Q: The target is the small ribosomal subunit protein uS7 domain-containing protein of Cryptococcus gattii CA1280.

Target sequence: METHPAATTAPPPPPPDPTLDLLTNCLMKHGKKSDAQKMVHNILSLLQESTHLPPQPLLRQSILLASPSIKILSMRKSAKTILTPRALNERQRTRQGIAWILKAAEKGRKGGVPRDQRIAKEVLAVLEGQSEVFKWLEDVHKVGYLNRSNMNVR

Starting minibinder: SEEAEEAEALVILYIKFKMVENLIRKASPEEKRELLEIARELVEEGREHVREMKKKAGRSPTLRDIYEGFKRELRALKRMKRELEAQ

Computed backbone of the complex, before any changes:
């Protein structure tokens, strides 16, 4: 259809994207970064094809929507469990959002659907407000609020 | 960059559209009046983006694609508003 340059044209290297780097690291198995990079590329291609929107900000916004501001530490003391909310910095929040998207994508693996396709589908589900990640976000923030007095435990 | 900023704005408008769409599904009649006003505001936001991007679309193929994206989102927003008005 279009008259775009041939696929063999060498584009300039993309600028570093900390979110894509974190996703690559989270997808990496056995130190095989190139396989993870290929998977990230495929995810971006699937997002572009599905939405006709720029895929990098699309992915970044989905991860932000899935990212909690805190995590809950569980400690046992004298046969009791104490729940301690802990604030997360930006990198920690991003990593947790990625982890939850990947976890939600595992639930849809019936029929042997490739992992990149499952992740792209989950990214879109988050953007549409239809992911189980939002239940997990509500639970974490509710527990954090209920236990907010424990946040500064030494 | 200008292209990255406009791409982000397009995605944000899309997300706002999807959030309102989700809220409409469970809205009471009172909530639908508020959602209609929000939908009207989003249509106006979309119109402003289209007007601005029309001036920029000739600067690069990427800005042209983003302009076409804003036009697509504006049509979706207008459809959502009309459907809400018909209820």
């Amino acid at each position: 259809m279009e008259t775009h340059p041939a696929a063999t044209t060498a584009p300039p290297p993309p600028p570093p994207d900390p979110t894509l780097d974190l996703l690559t690291n989270c997808l990496m198995k056995h130190g095989k970064k190139s396989d993870a990079q290929k998977m990230v590329h495929n995810i971006l291609s699937l997002l572009q094809e599905s939405t006709h929107l720029p895929p990098q900000p699309l992915l970044r916004q989905s991860i932000l929507l899935a990212s909690p501001s805190i995590k809950i530490l569980s400690m046992r003391k004298s046969a009791k469990t104490i729940l301690t909310p802990r604030a997360l910095n930006e990198r920690q929040r991003t990593r947790q959002g990625i982890a939850w998207i990947l976890k939600a994508a595992e639930k849809g693996r019936k029929g042997g659907v490739p992992r990149d396709q499952r992740i792209a589908k989950e990214v879109l589900a988050v953007l549409e407000g239809q992911s189980e990640v939002f239940k997990w976000l509500e639970d974490v923030h509710k527990v954090g609020y209920l236990n907010r007095s424990n946040m500064n435990v030494r | 960059s200008e292209e990255a900023e406009e791409a982000e704005a397009l995605v944000i408008l899309y997300i706002k559209f999807k959030m309102v769409e989700n809220l409409i599904r469970k809205a009471s009649p009172e909530e639908k009046r508020e959602l209609l006003e929000i939908a009207r505001e989003l249509v106006e936001e979309g119109r402003e983006h289209v007007r601005e991007m029309k001036k920029k679309a000739g600067r690069s193929p990427t800005l042209r694609d983003i302009y076409e994206g804003f036009k697509r989102e504006l049509r979706a927003l207008k459809r959502m508003k009309r459907e809400l008005e018909a209820q």

All structures and binding outcomes here are computed, not measured.

In what direction, if any, would asparagine in place of binder Glu8, isoleucine in place of Lys18 and glutamate in place of Arg72 move predicted binding?

A: Sharply downward. Originally, Glu8 forms a salt bridge with target Arg60 and hydrogen-bonds to Gln61, Lys18 rests against target Glu128, and Arg72 hydrogen-bonds to the target's His52 backbone. The mutant has no reliable pose, and the three mutations share suspicion.

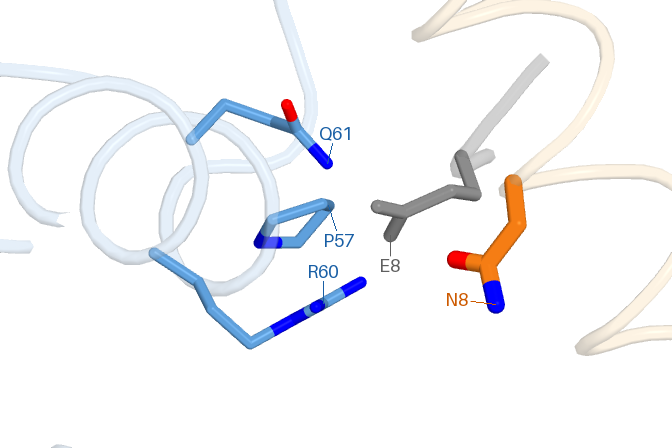
Asparagine in place of Glu8, overlaid on the earlier pose near Pro57, Arg60 and Gln61, with old side chains gray, new ones orange and target residues blue. Here and below, any dashes link polar atoms that lie close in one sampled model; the text follows the consensus of the predictions, so the two can differ.

Q: Categorise valine in place of Glu8, isoleucine in place of Tyr14 and tryptophan in place of Lys18, all in helix 1: affinity-enhancing, affinity-reducing or affinity-neutral.

A: Strongly affinity-reducing, by prediction, with placement uncertain. Valine cannot form a salt bridge, and isoleucine may not reach target Leu53 and Leu58 as Tyr14 does.

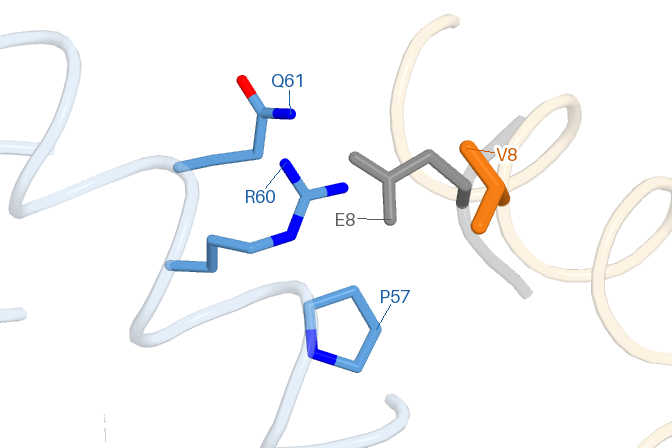
Valine in place of Glu8, overlaid on the earlier pose near target Pro57, Arg60 and Gln61.

Q: True or false: relative to the incumbent, isoleucine in place of Leu10, glutamate in place of Lys18 and aspartate in place of Glu73 would favor binding.

A: False; predicted binding falls steeply, leaving no dependable pose. Glutamate could repel target Glu128, though isoleucine might also disturb Leu10's fit against target Leu53, which Glu73 only grazes.

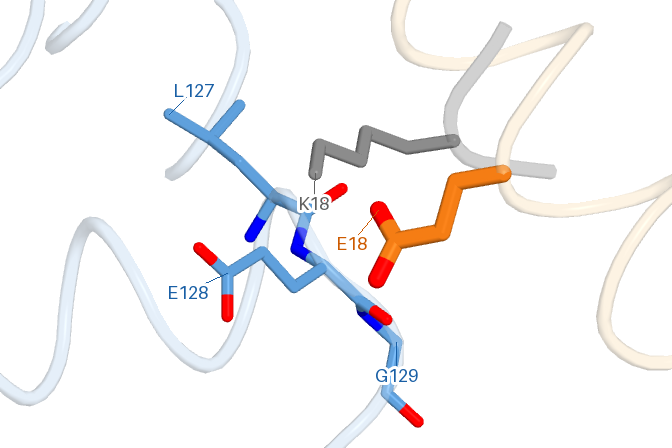
Glutamate in place of Lys18, overlaid on the earlier pose near target Leu127, Glu128 and Gly129.

Q: Is the mutant with phenylalanine in place of both Glu34 and Leu63, and arginine in place of Asp65, a poorer binder than the incumbent?

A: Yes, it is predicted to be poorer, and its pose is doubtful. None of the original residues, in helices 2 and 3, consistently touches the target, so contacts offer no explanation.

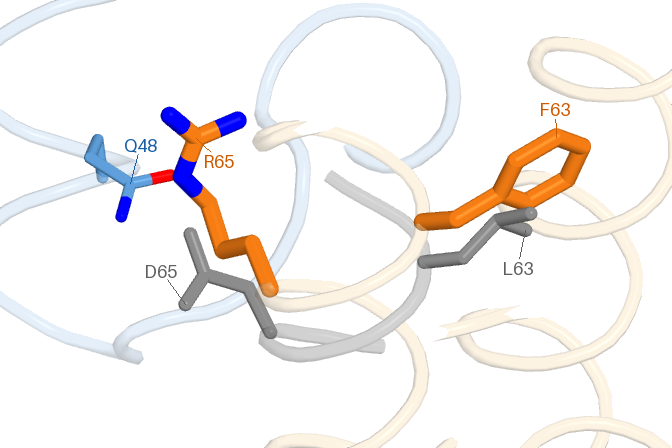
Arginine in place of Asp65 and phenylalanine in place of Leu63, with target Gln48.

Q: Which way would aspartate in place of Glu8, with tryptophan in place of both Val11 and Glu73, move binding?

A: Far downward in the prediction, with no trustworthy pose. Val11 nestles among target Pro57, Leu58 and Gln61, where tryptophan may be too bulky. Aspartate keeps the charge but may fall short of target Arg60.

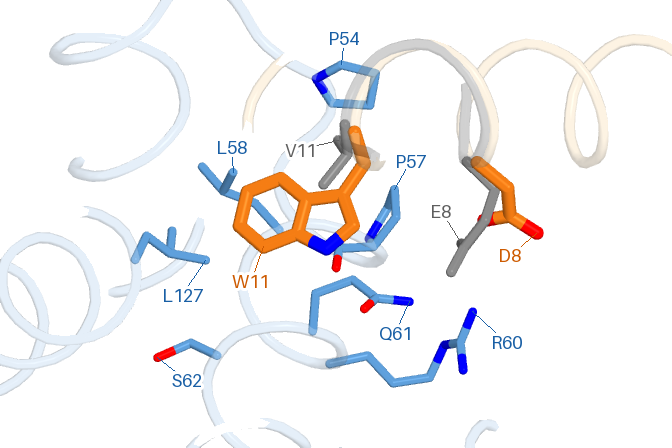
Tryptophan in place of Val11 and aspartate in place of Glu8, overlaid on the earlier pose near target Pro57, Leu58, Arg60 and Gln61.

Q: How would you categorise valine in place of Glu8 alone?

A: As strongly affinity-reducing in the model. This mutation is enough to leave the pose unresolved, suggesting that Glu8's bonds to target Arg60 and Gln61 anchor the binder.

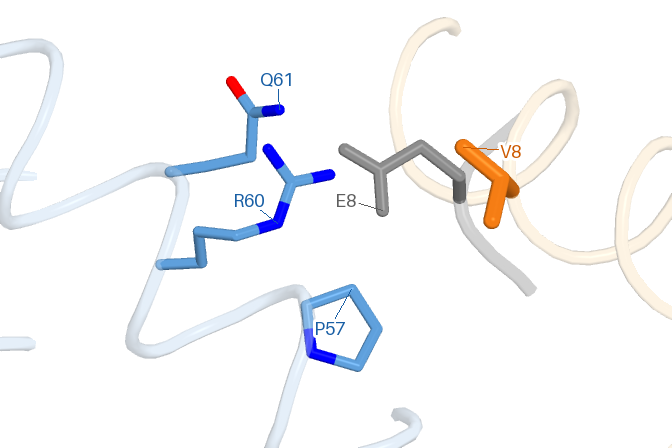
Valine in place of Glu8, overlaid on the earlier pose beside target Pro57, Arg60 and Gln61.

Q: True or false: tryptophan in place of Tyr14, glutamine in place of Met19 and serine in place of Gly69 would favor binding.

A: True; the predicted gain is large, and this mutant becomes the incumbent. Trp14 retains tyrosine's contacts with target Leu53 and Leu58 and extends to Thr51 and Leu127, plausibly covering more hydrophobic surface. Where Met19 grazes target Leu65, Gln19 hydrogen-bonds to the target's Leu127 backbone. In helix 3, where glycine makes no lasting contact, Ser69 hydrogen-bonds to the target's Thr51 backbone and touches His52. The credit cannot be divided.

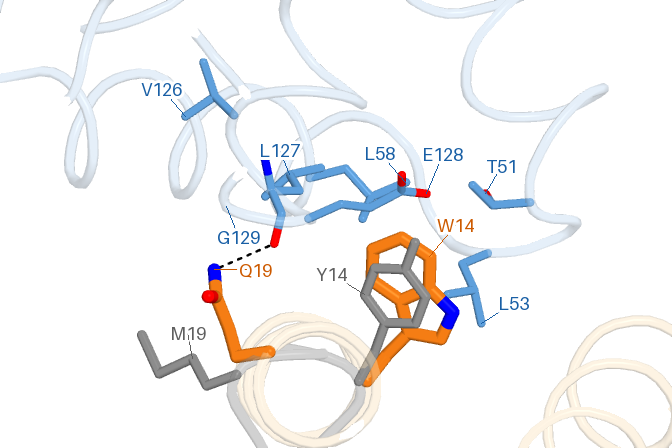
Tryptophan in place of Tyr14 and glutamine in place of Met19, with target Thr51, Leu53, Leu58 and Leu127.

Q: Does proline in place of Glu73 make a poorer binder than this incumbent?

A: Yes, a poorer one is expected, although binder Ser69 gains a hydrogen bond to the target's His52 backbone. Neither residue at position 73 steadily meets the target; proline may strain helix 3.

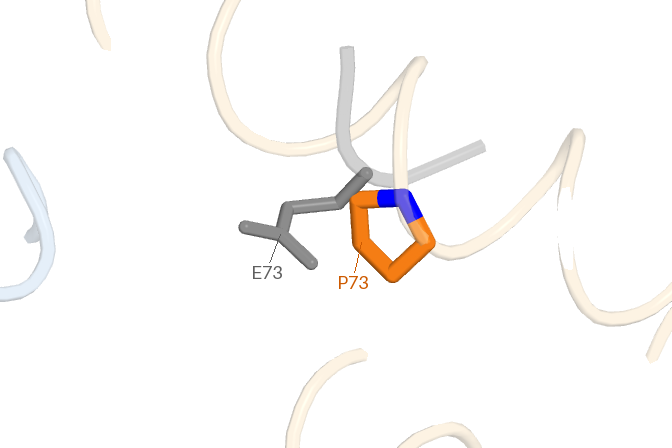
Proline in place of Glu73, with no target residue close enough to draw.

Q: In what direction, if any, would asparagine in place of Asp65 move binding?

A: Downward, as modelled. Asp65, in helix 3, only brushes target His52, and asparagine loses that touch, which hardly explains the decline.

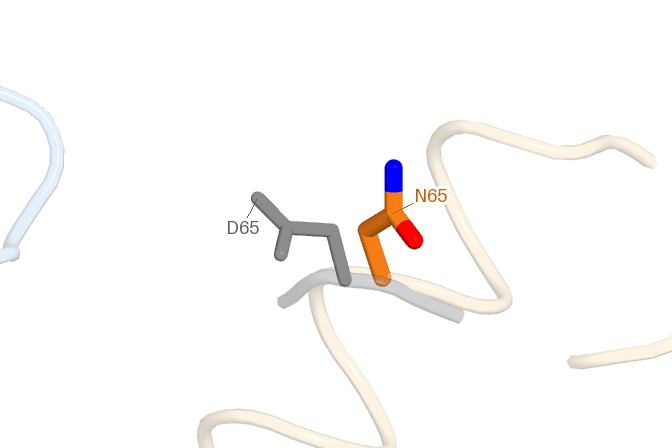
Asparagine in place of Asp65, with the old binder overlaid on the new pose and no target residue close enough to draw.

Q: Categorise alanine in place of Asn22, glutamine in place of Glu31 and arginine in place of Glu44.

A: Affinity-reducing, by prediction. Asn22 hydrogen-bonds to target Gln130, whereas alanine merely skims it and Glu128. That loss is a plausible cause, since the other two positions, in helix 2, stay clear of the target.

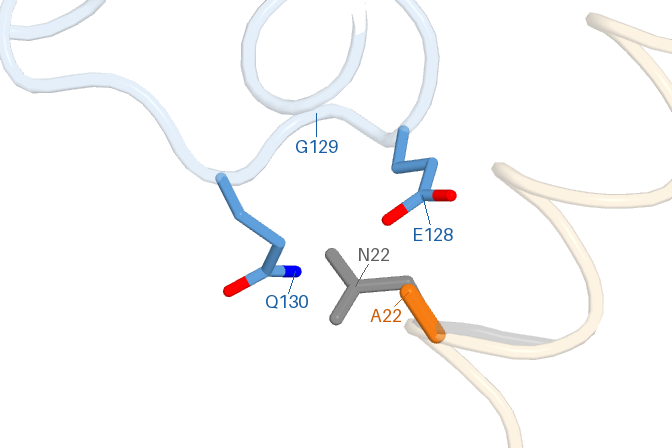
Alanine in place of Asn22, with target Glu128, Gly129 and Gln130.

Q: True or false: tyrosine in place of His49 would favor binding.

A: False; it is expected to disfavor binding. Neither side chain engages the target from this helix 2 position, but binder Lys18 loses contact with target Glu128, hinting at an indirect shift.

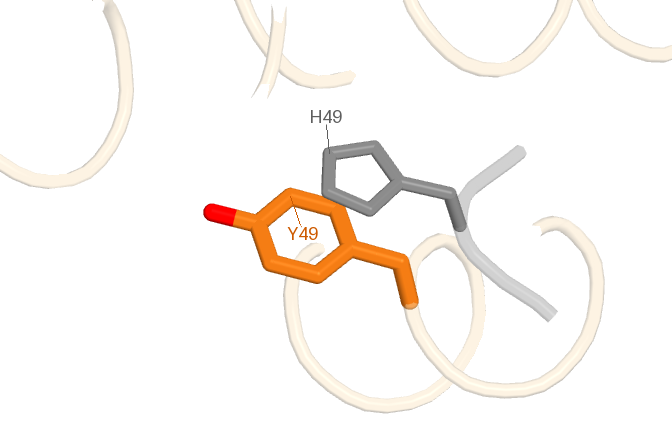
Tyrosine in place of His49, with no target residue close enough to draw.

Q: Is the mutant with methionine in place of Leu10 a poorer binder?

A: Yes, much poorer in the prediction. Methionine keeps leucine's contact with target Leu53 and adds Pro54, so contacts do not explain the drop. Perhaps leucine's branched shape fits better than a flexible chain.

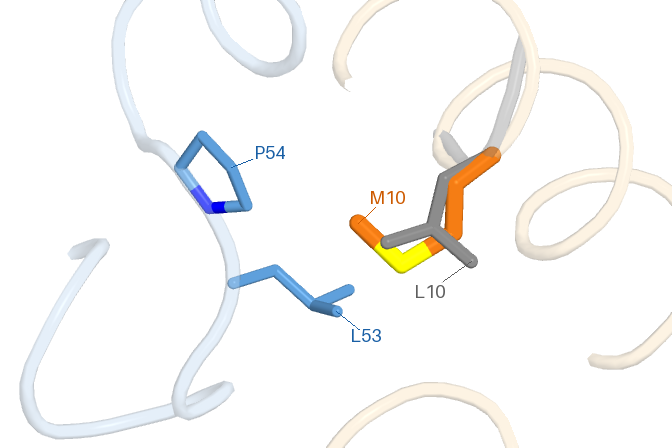
Methionine in place of Leu10, with target Leu53 and Pro54.

Q: Which way would tyrosine in place of Leu10 move binding?

A: Steeply downward, as computed, and the pose becomes uncertain. A large ring may not fit where leucine meets target Leu53.

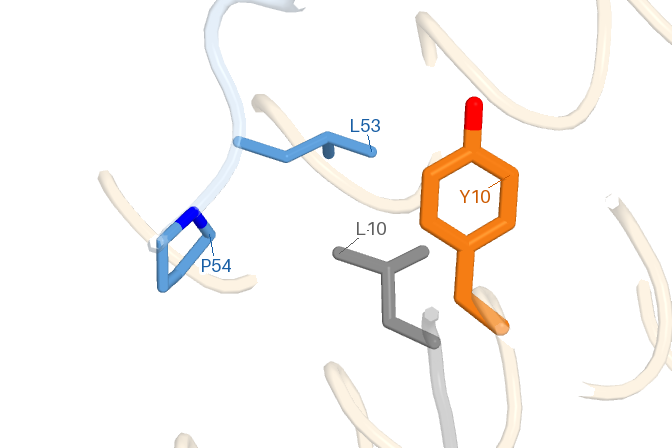
Tyrosine in place of Leu10, with target Leu53 and Pro54.

Q: Categorise proline in place of Val11, valine in place of Ile15 and arginine in place of Ser69.

A: Strongly affinity-reducing in the model, with no credible pose. Proline could kink helix 1, valine shortens the side chain lying against target Gln61 and Leu127, and arginine may crowd the spot where Ser69 bonds to target Thr51. Any could be responsible.

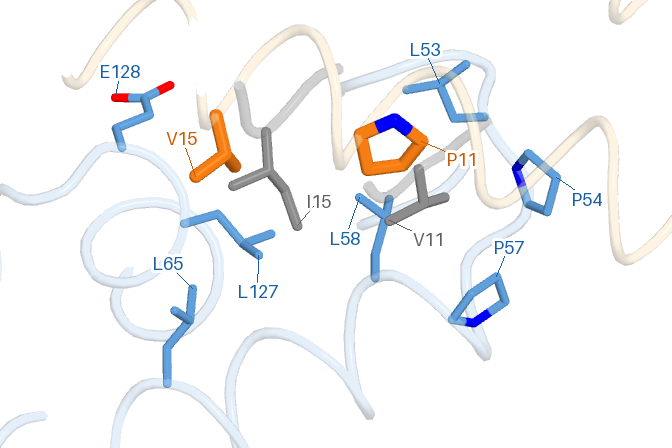
Proline in place of Val11 and valine in place of Ile15, overlaid on the earlier pose near target Pro57, Leu58 and Leu127.

Q: True or false: glutamine in place of Ile66 would favor binding.

A: True; predicted binding improves, and this becomes the incumbent. Both residues lean from helix 3 onto target Pro54, while binder Trp14 loses touch with target Thr51, so contacts do not account for the gain. A polar tip might suit this site better.

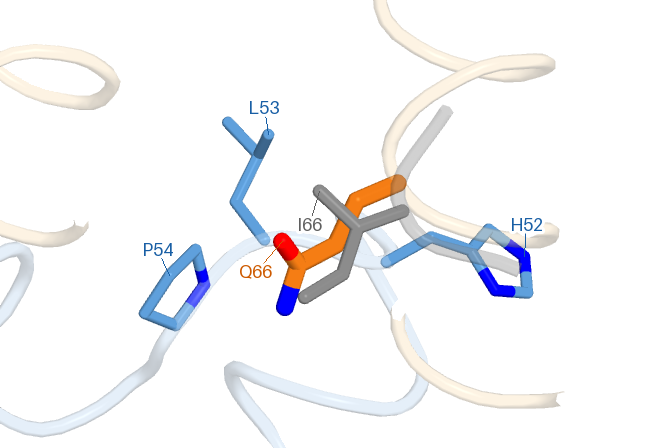
Glutamine in place of Ile66, with target His52, Leu53 and Pro54.

Q: Does glycine in place of Leu10 make a poorer binder than this incumbent?

A: Yes, a far poorer one is predicted. Leu10 now touches both target Leu53 and Pro54. Glycine holds neither and may also loosen the helix.

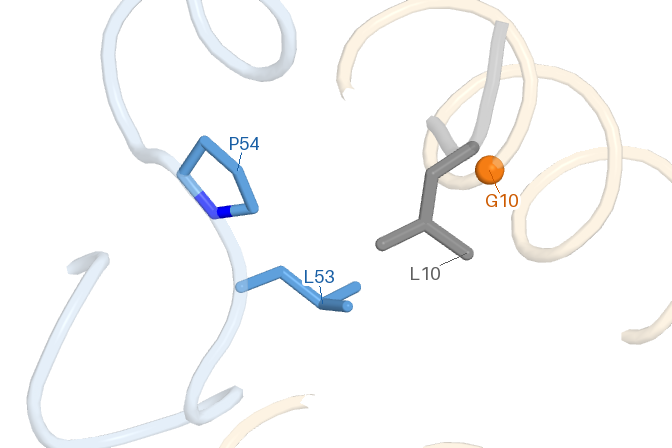
Glycine in place of Leu10, with target Leu53 and Pro54.

Q: In what direction would glycine in place of Leu10, valine in place of Ile15 and alanine in place of Asn22 move binding?

A: Far downward, by prediction, as with glycine alone, so the other mutations' share is unclear. Val15 still meets target Gln61 and Leu127, but Ala22 forfeits hydrogen bonds to target Gln130 and the Glu128 backbone. Binder Glu8 and Val11 let go of target Gln61, and new contacts elsewhere, including binder Gln19's bond to the target's Val126 backbone, evidently fail to compensate.

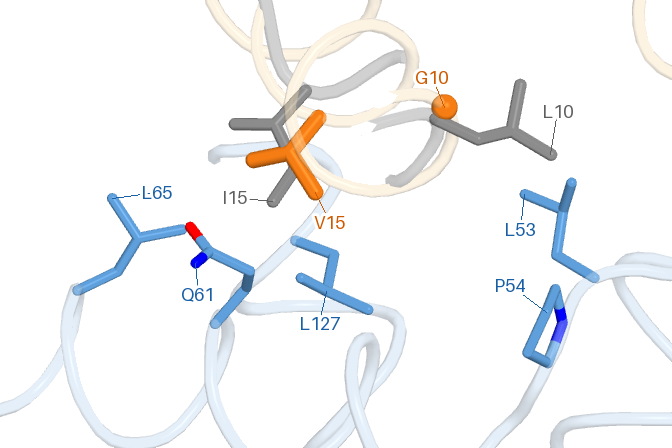
Valine in place of Ile15 and glycine in place of Leu10, with target Leu53, Pro54, Gln61 and Leu127.

Q: Categorise aspartate in place of Glu6, serine in place of Glu30 and asparagine in place of Asp65.

A: Roughly affinity-neutral, as predicted, so the incumbent stays. Positions 6 and 30 make no lasting target contact. Asn65 brushes target His52 as aspartate does, while binder Ser69 slips off it. The earlier penalty with Asn65 apparently depends on context.

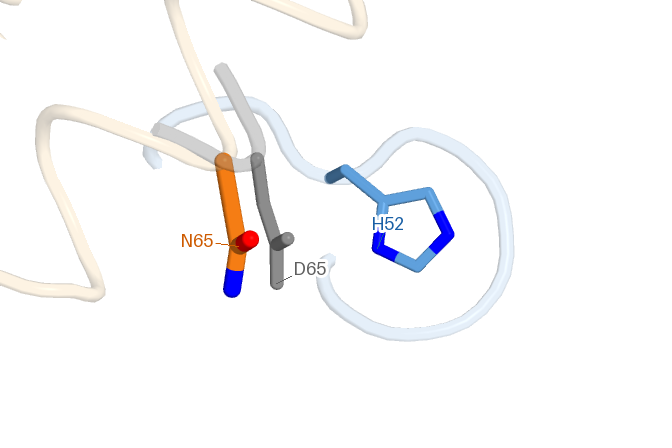
Asparagine in place of Asp65, with target His52.

Q: Which design is best overall?

A: The one carrying Trp14, Gln19, Gln66 and Ser69. It has a confidently modelled interface and is predicted to bind far better than the start.

Its sequence: SEEAEEAEALVILWIKFKQVENLIRKASPEEKRELLEIARELVEEGREHVREMKKKAGRSPTLRDQYESFKRELRALKRMKRELEAQ

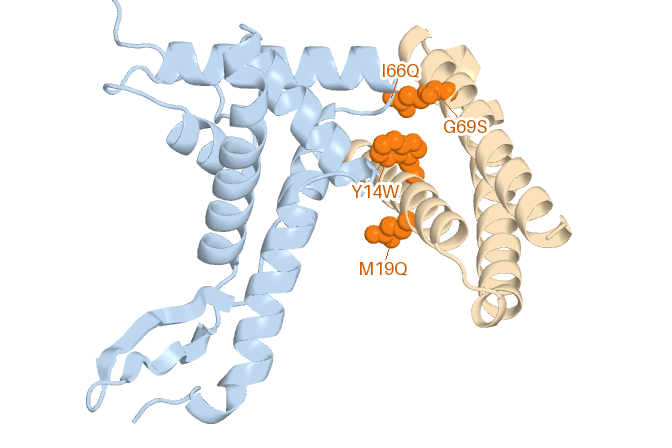
The whole final complex, with the target pale blue, the binder pale orange and side chains differing from the start as orange spheres.

Q: What does this target want from a binder?

A: The predictions favor a helix presenting fitted hydrophobic side chains: Leu10 against target Leu53 and Pro54, compact Val11 against Pro57 and Leu58, broad Trp14 across Leu53, Leu58 and Leu127, and Ile15 against Gln61 and Leu127. Polar residues flank these: Glu8 for target Arg60 and Gln61, Lys18 beside Glu128, and Asn22 for Gln130 and the Glu128 backbone. From helix 3, they favor Gln66 on target Pro54 and small Ser69 at the Thr51 backbone. Trp14, Ser69 and Gln19 are supported only as a group, and Gln19 holds no steady contact in the final model.

The predictions most clearly disfavor valine at binder position 8 and methionine, tyrosine or glycine at position 10. They also caution against helix prolines, replacing Lys18, and assuming that positions away from the interface are free to change.